# Side-chain replacements in a minibinder

The target is decaprenylphosphoryl-2-keto-beta-D-erythro-pentose reductase from Actinomycetes.

Target sequence: MLGDAEGAWQDPEQALEMAEINYTAPVHLGVLLANRMRAQGHGRIVLLSSVAGERIRRSNFVYGSTKAGVDGFYRGMSEALRGSGVGVLVVRPGFVRSKMTAGLRAAPLAVTPEEVAAEVVEGVRTQRSVIWVPKLFQLIMLVLRHVPQAIFRKLPF

Starting binder sequence: MSSGGFLYEDPDPNVRKLALKMMEYEPLKEAIEIARRVFERAIERLREAGEEEKYNLYVVPTQ

All structures and binding outcomes here are computed predictions, not measurements.

## Design 1: L57F/V60K

Does L57F/V60K improve or worsen binding?

Result: It greatly worsens predicted binding, so the starting binder remains the template, the best design so far. V60, on the binder's strand, rests against target L29, L47 and Y74 and pairs with the backbone of V46 and L48. K60 holds none of these contacts, probably because its charge suits this hydrophobic site poorly. F57 retains leucine's partners, target V46 and V124.

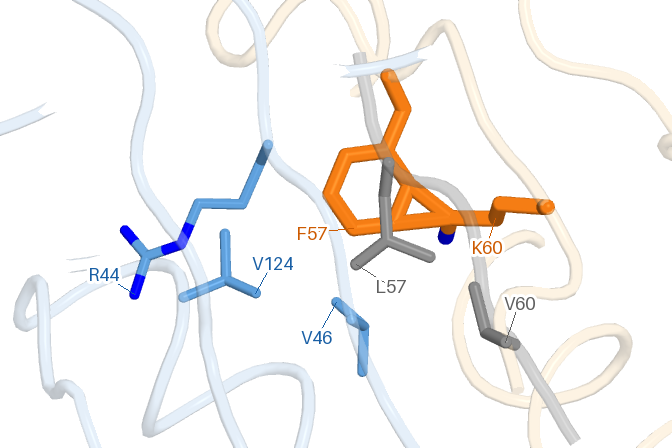
V60K and L57F near target R44, V46 and V124, with the old binder overlaid on the new pose (old side chains gray, new orange, target blue). Here and below, any dashes link polar atoms that lie close in one sampled model; only those that persist from model to model count as bonds in the text.

## Design 2: I34A/E51H

Which way does I34A/E51H shift affinity?

Result: Downward; predicted affinity drops, and the template stays. In binder helix 2, the short A34 touches target S98 but no longer reaches V96. In helix 3, H51 loses glutamate's salt bridge to target R125. Either loss could matter.

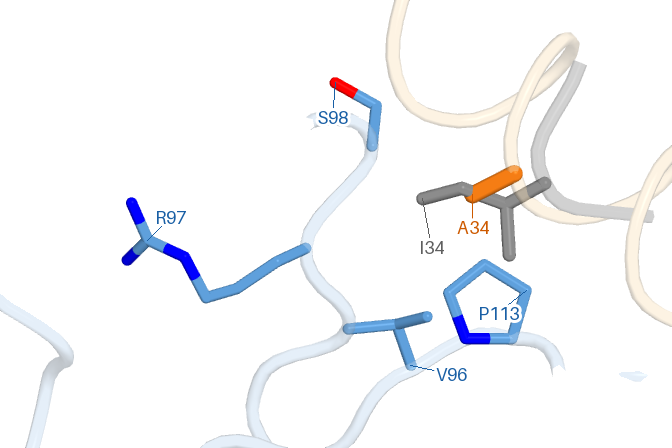
I34A beside target V96, S98 and P113.

## Design 3: L46I/P61D

Any binding penalty from L46I/P61D?

Result: Yes, a large predicted penalty; neither replacement is kept. In the template, L46 of helix 2 meets target V121, while strand residue P61 grazes target P26. The altered binder cannot be placed reliably, so contacts cannot explain the drop.

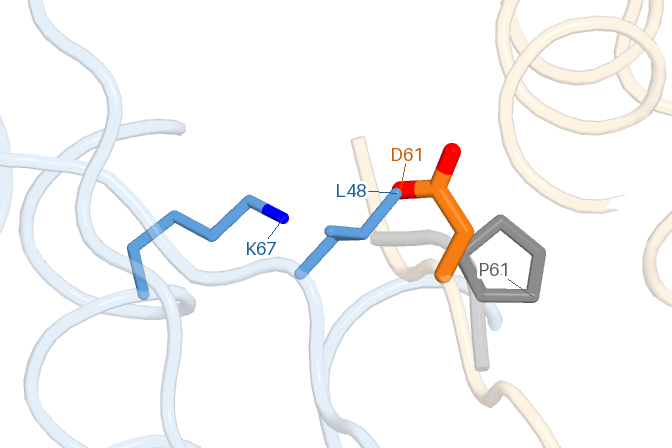
P61D with target L48 and K67.

## Design 4: L57A/Y58L

What's the verdict on L57A/Y58L?

Result: Neutral. Predicted binding is about unchanged, and the template stays. On the strand, A57 lets go of target V46 and V124. L58 loses tyrosine's hydrogen bond to target R36 but preserves backbone pairing and contact with target L33 and M37, suggesting that the hydroxyl is dispensable.

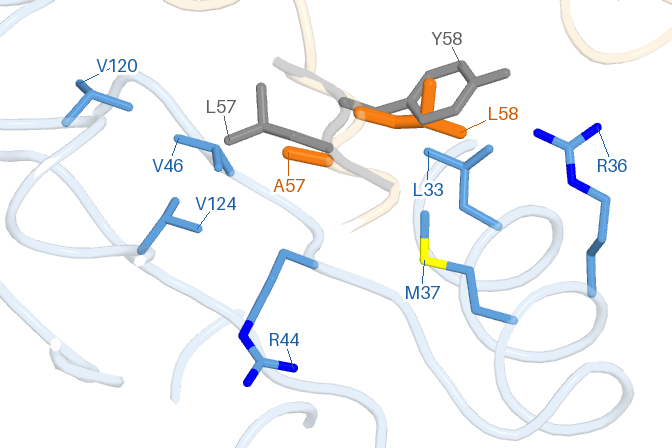
Y58L and L57A with target L33, R36, M37, V46 and V124.

## Design 5: V38K/R45W

Is binding better or worse with V38K/R45W?

Result: Far worse in the prediction, so the pair is dropped. In helix 2, V38 nestles among target L48, P113, V116 and A117. The pose shifts and K38 meets target V121 instead, plausibly because burying its charge is costly. W45 also loses arginine's contacts with target A118 and V121.

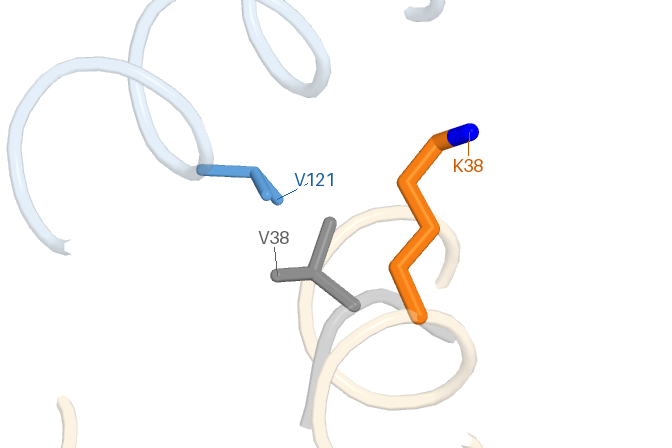
V38K near target V121, with the old binder overlaid on the new pose.

## Design 6: R45I/Y58F

In which direction does R45I/Y58F move affinity?

Result: Upward; predicted affinity rises, and this becomes the template. I45 gives up target A118 but still covers V121. F58 keeps backbone pairing and target L33, exchanging the R36 hydrogen bond and M37 contact for target L29. More hydrophobic side chains may suit these surfaces, though neither replacement can be credited alone.

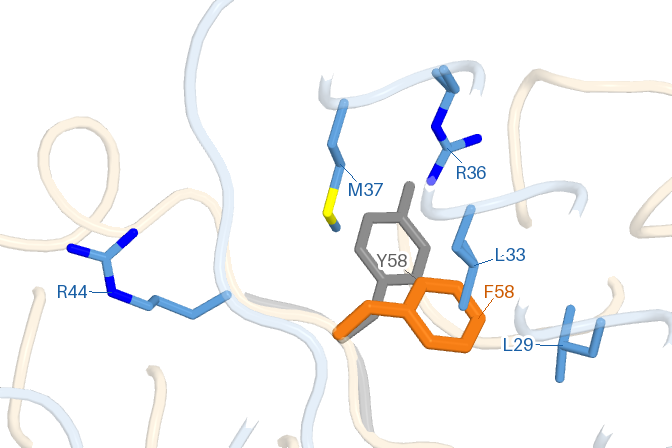
Y58F among target L29, L33, R36 and M37.

## Design 7: E30Y/A49G

Does E30Y/A49G carry a binding penalty?

Result: Yes, a predicted penalty; design 6 remains the template. Y30 still touches target M100 but loses glutamate's hydrogen bond and packing with target S98. A49 only brushes target R125, so any cost of glycine may come from loosening helix 2.

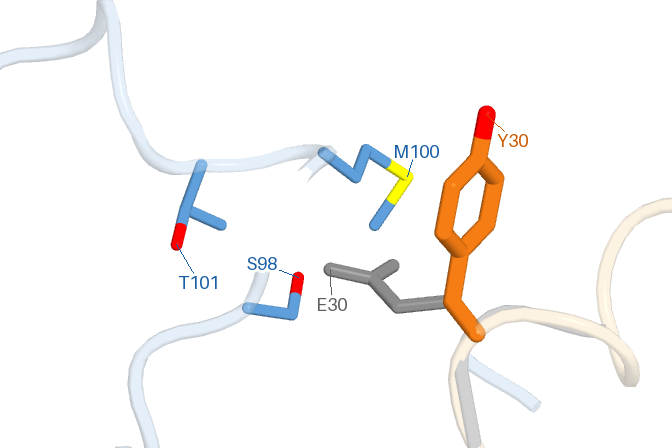
E30Y beside target S98, M100 and T101.

## Design 8: V15H/R41Y

What's the verdict on V15H/R41Y?

Result: Unfavourable, with much weaker predicted binding; the template stays. In helix 1, H15 retains valine's partners, target L29 and L32, although its polar ring may match these leucines poorly. In helix 2, Y41 keeps target E114 but loses A117, and no longer offers the glutamate a positive charge.

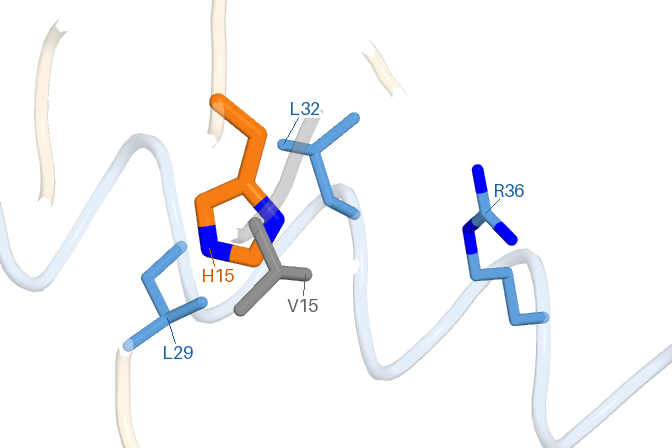
V15H near target L29, L32 and R36.

## Design 9: R37N/Q63W

Does R37N/Q63W strengthen or weaken binding?

Result: It weakens modelled binding and is set aside. In helix 2, uncharged N37 keeps target P113 but forfeits the salt bridge to E114. At the binder's tail, W63 retains a backbone hydrogen bond to target Y63, while losing packing there and the bond to target N22. Both replacements may contribute.

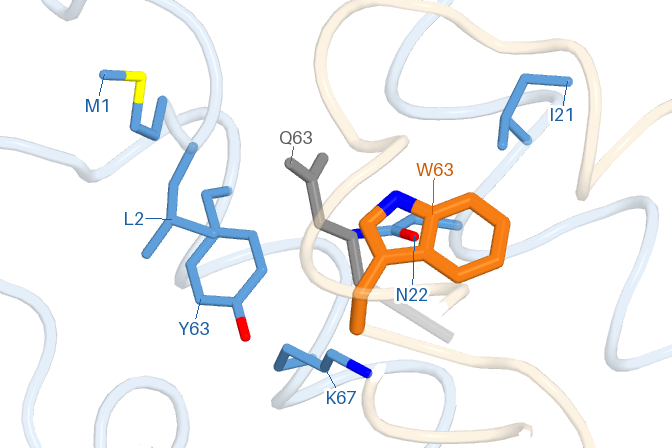
Q63W with target N22, Y63 and K67.

## Design 10: D12P/N14I

Which way does D12P/N14I shift affinity?

Result: Neither way; predicted affinity is about the same, and the template stays. Loop residue D12 only skims target R36, and proline finds no lasting partner. In helix 1, I14 touches target L32 less than asparagine does. Both positions appear peripheral.

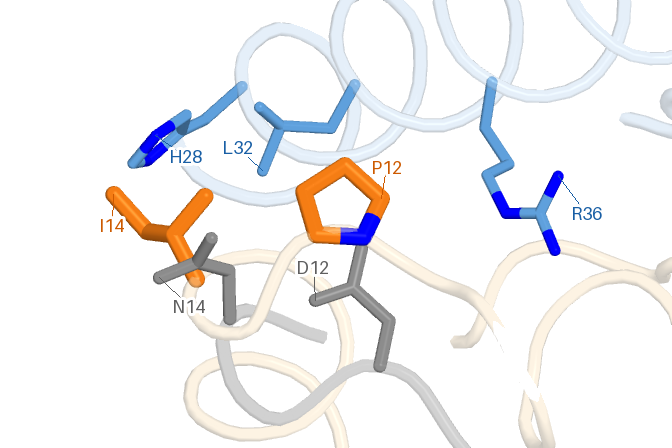
N14I and D12P near target H28, L32 and R36.

## Design 11: L7F/V15I

Any binding penalty from L7F/V15I?

Result: None; it brings a predicted gain and becomes the template, retaining R45I/Y58F. I15 keeps target L29 and L32 and additionally reaches L33. Loop residue F7, like leucine, only grazes target L29. Fuller coverage of the leucine patch is a plausible explanation, although V15I is not tested alone.

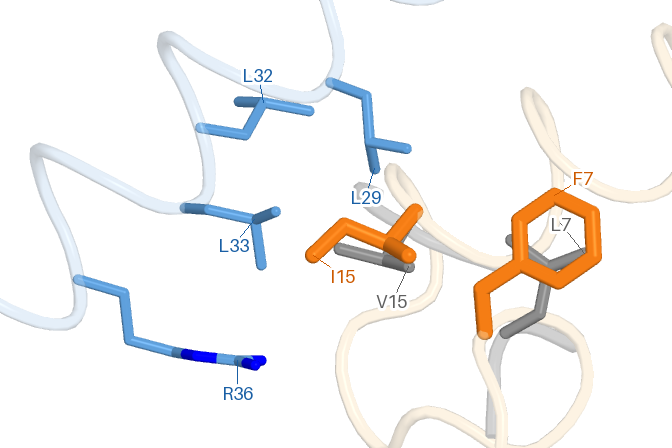
V15I and L7F with target L29, L32 and L33.

## Design 12: V60W/Q63E

What's the verdict on V60W/Q63E?

Result: Unfavourable, with far weaker computed binding; design 11 remains the template. W60 gains target P26 but loses Y74 and the backbone pairing with L48. E63 loses glutamine's hydrogen bonds to target N22. Together with design 1, this suggests that position 60 needs a compact, nonpolar side chain.

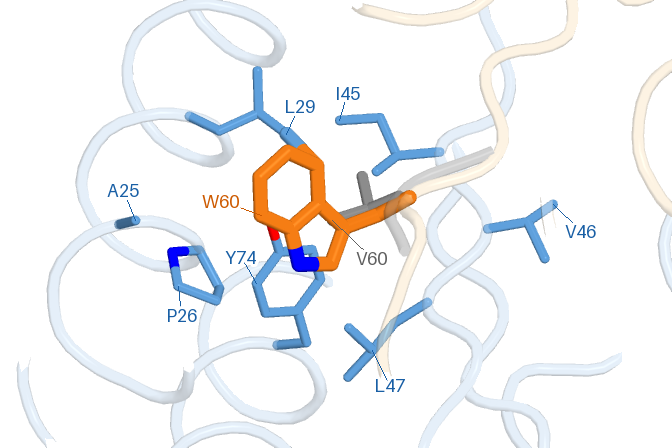
V60W among target P26, L29, L47 and Y74.

## Design 13: I34Q/A42D

Does I34Q/A42D improve or worsen binding?

Result: It sharply worsens predicted binding and is discarded. I34 lies against target V96, S98 and P113, whereas Q34 merely brushes P113. Like alanine earlier, glutamine may offer too little hydrophobic surface. D42 makes no stable contact and introduces charge where alanine sits near nonpolar target A117 and V121.

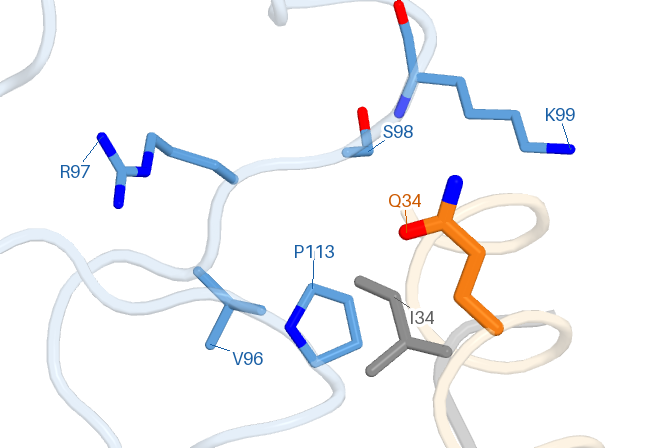
I34Q beside target V96, S98 and P113.

## Design 14: I15K/E51I

In which direction does I15K/E51I move affinity?

Result: Steeply downward in the prediction; the template stays. K15 leaves target L29, L32 and L33 and sits near positively charged R36, which loses its salt bridge to binder D10. I51 touches target R125 but cannot form glutamate's salt bridge. Both replacements probably spoil charge matching.

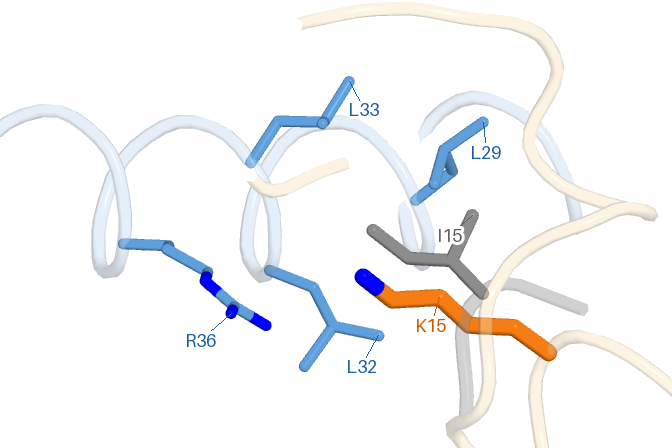
I15K near target L29, L32, L33 and R36.

## Design 15: L18M/R37H

Is there a binding cost to L18M/R37H?

Result: Yes, a predicted cost, so neither replacement is kept. In helix 1, M18 retains target H28 but trades L29 for A25. H37 keeps target P113 and forms a hydrogen bond to E114 in place of the salt bridge. As in design 9, arginine's charge may be missed.

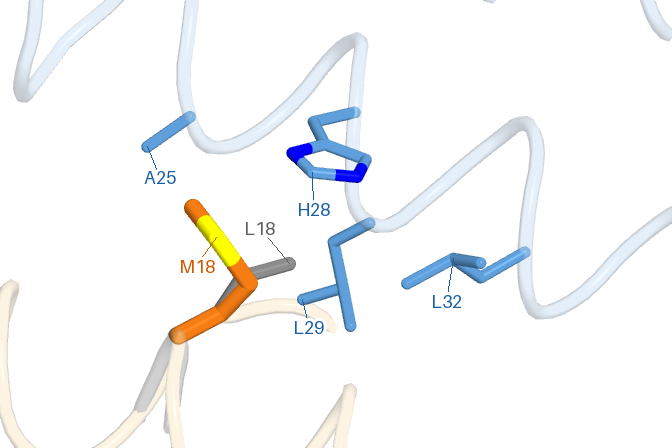
L18M with target A25, H28 and L29.

## Design 16: I45E/Y55F

What's the verdict on I45E/Y55F?

Result: Neutral. Modelled binding hardly changes, and the template stays. E45 keeps target V121 and adds a salt bridge to R125, with no evident net benefit. In helix 3, F55 preserves tyrosine's contacts with target R44, V124 and R125, suggesting that the hydroxyl adds little.

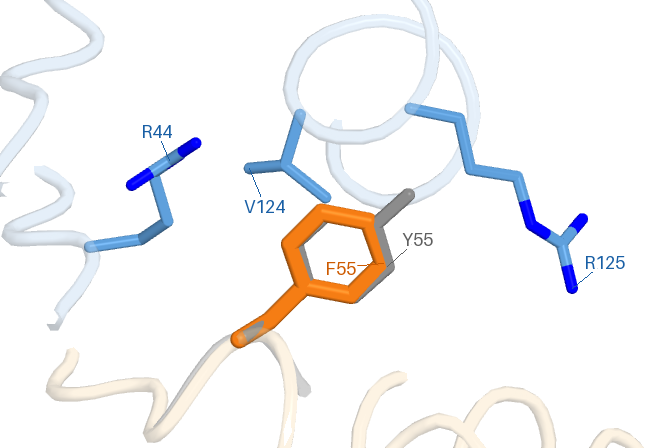
Y55F beside target R44, V124 and R125.

## The final design: L7F/V15I/R45I/Y58F

Design 11 is the best overall, with a confidently modelled interface and far better predicted binding than the starting binder.

Final sequence: MSSGGFFYEDPDPNIRKLALKMMEYEPLKEAIEIARRVFERAIEILREAGEEEKYNLFVVPTQ

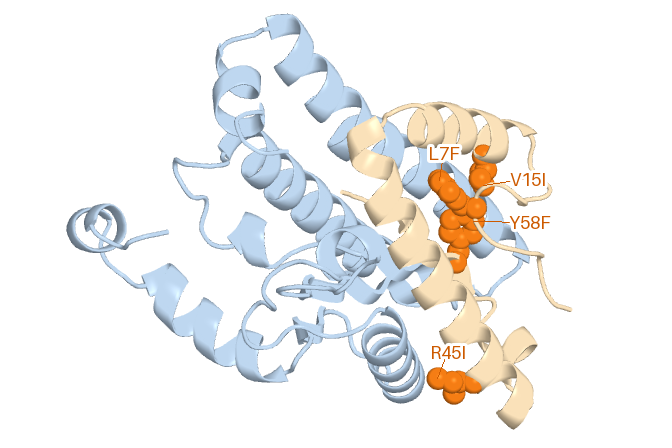
The whole final complex, with the target pale blue, the binder pale orange and side chains that differ from the start as orange spheres.

## What this target wants from a binder

Because the replacements come in pairs, preferences at single positions are inferences. The predictions favour a binder strand paired with the backbone of target R44, V46 and L48, carrying compact valine at 60 and a hydrophobic residue such as phenylalanine at 58. On the helices, they favour branched nonpolar side chains: I15 on target L29, L32 and L33; I34 on target V96 and P113; and V38 among target L48, P113, V116 and A117.

The favoured polar links join binder E30, R37, E51 and Q63 to target S98, E114, R125 and N22, respectively. Binder positions 12, 14, 45, 55 and 57 appear to tolerate some variation.

The predictions argue against lysine at binder positions 15, 38 or 60, histidine at 15, a bulky ring at 60, a small or polar residue at 34, and removing the charges at 37 and 51.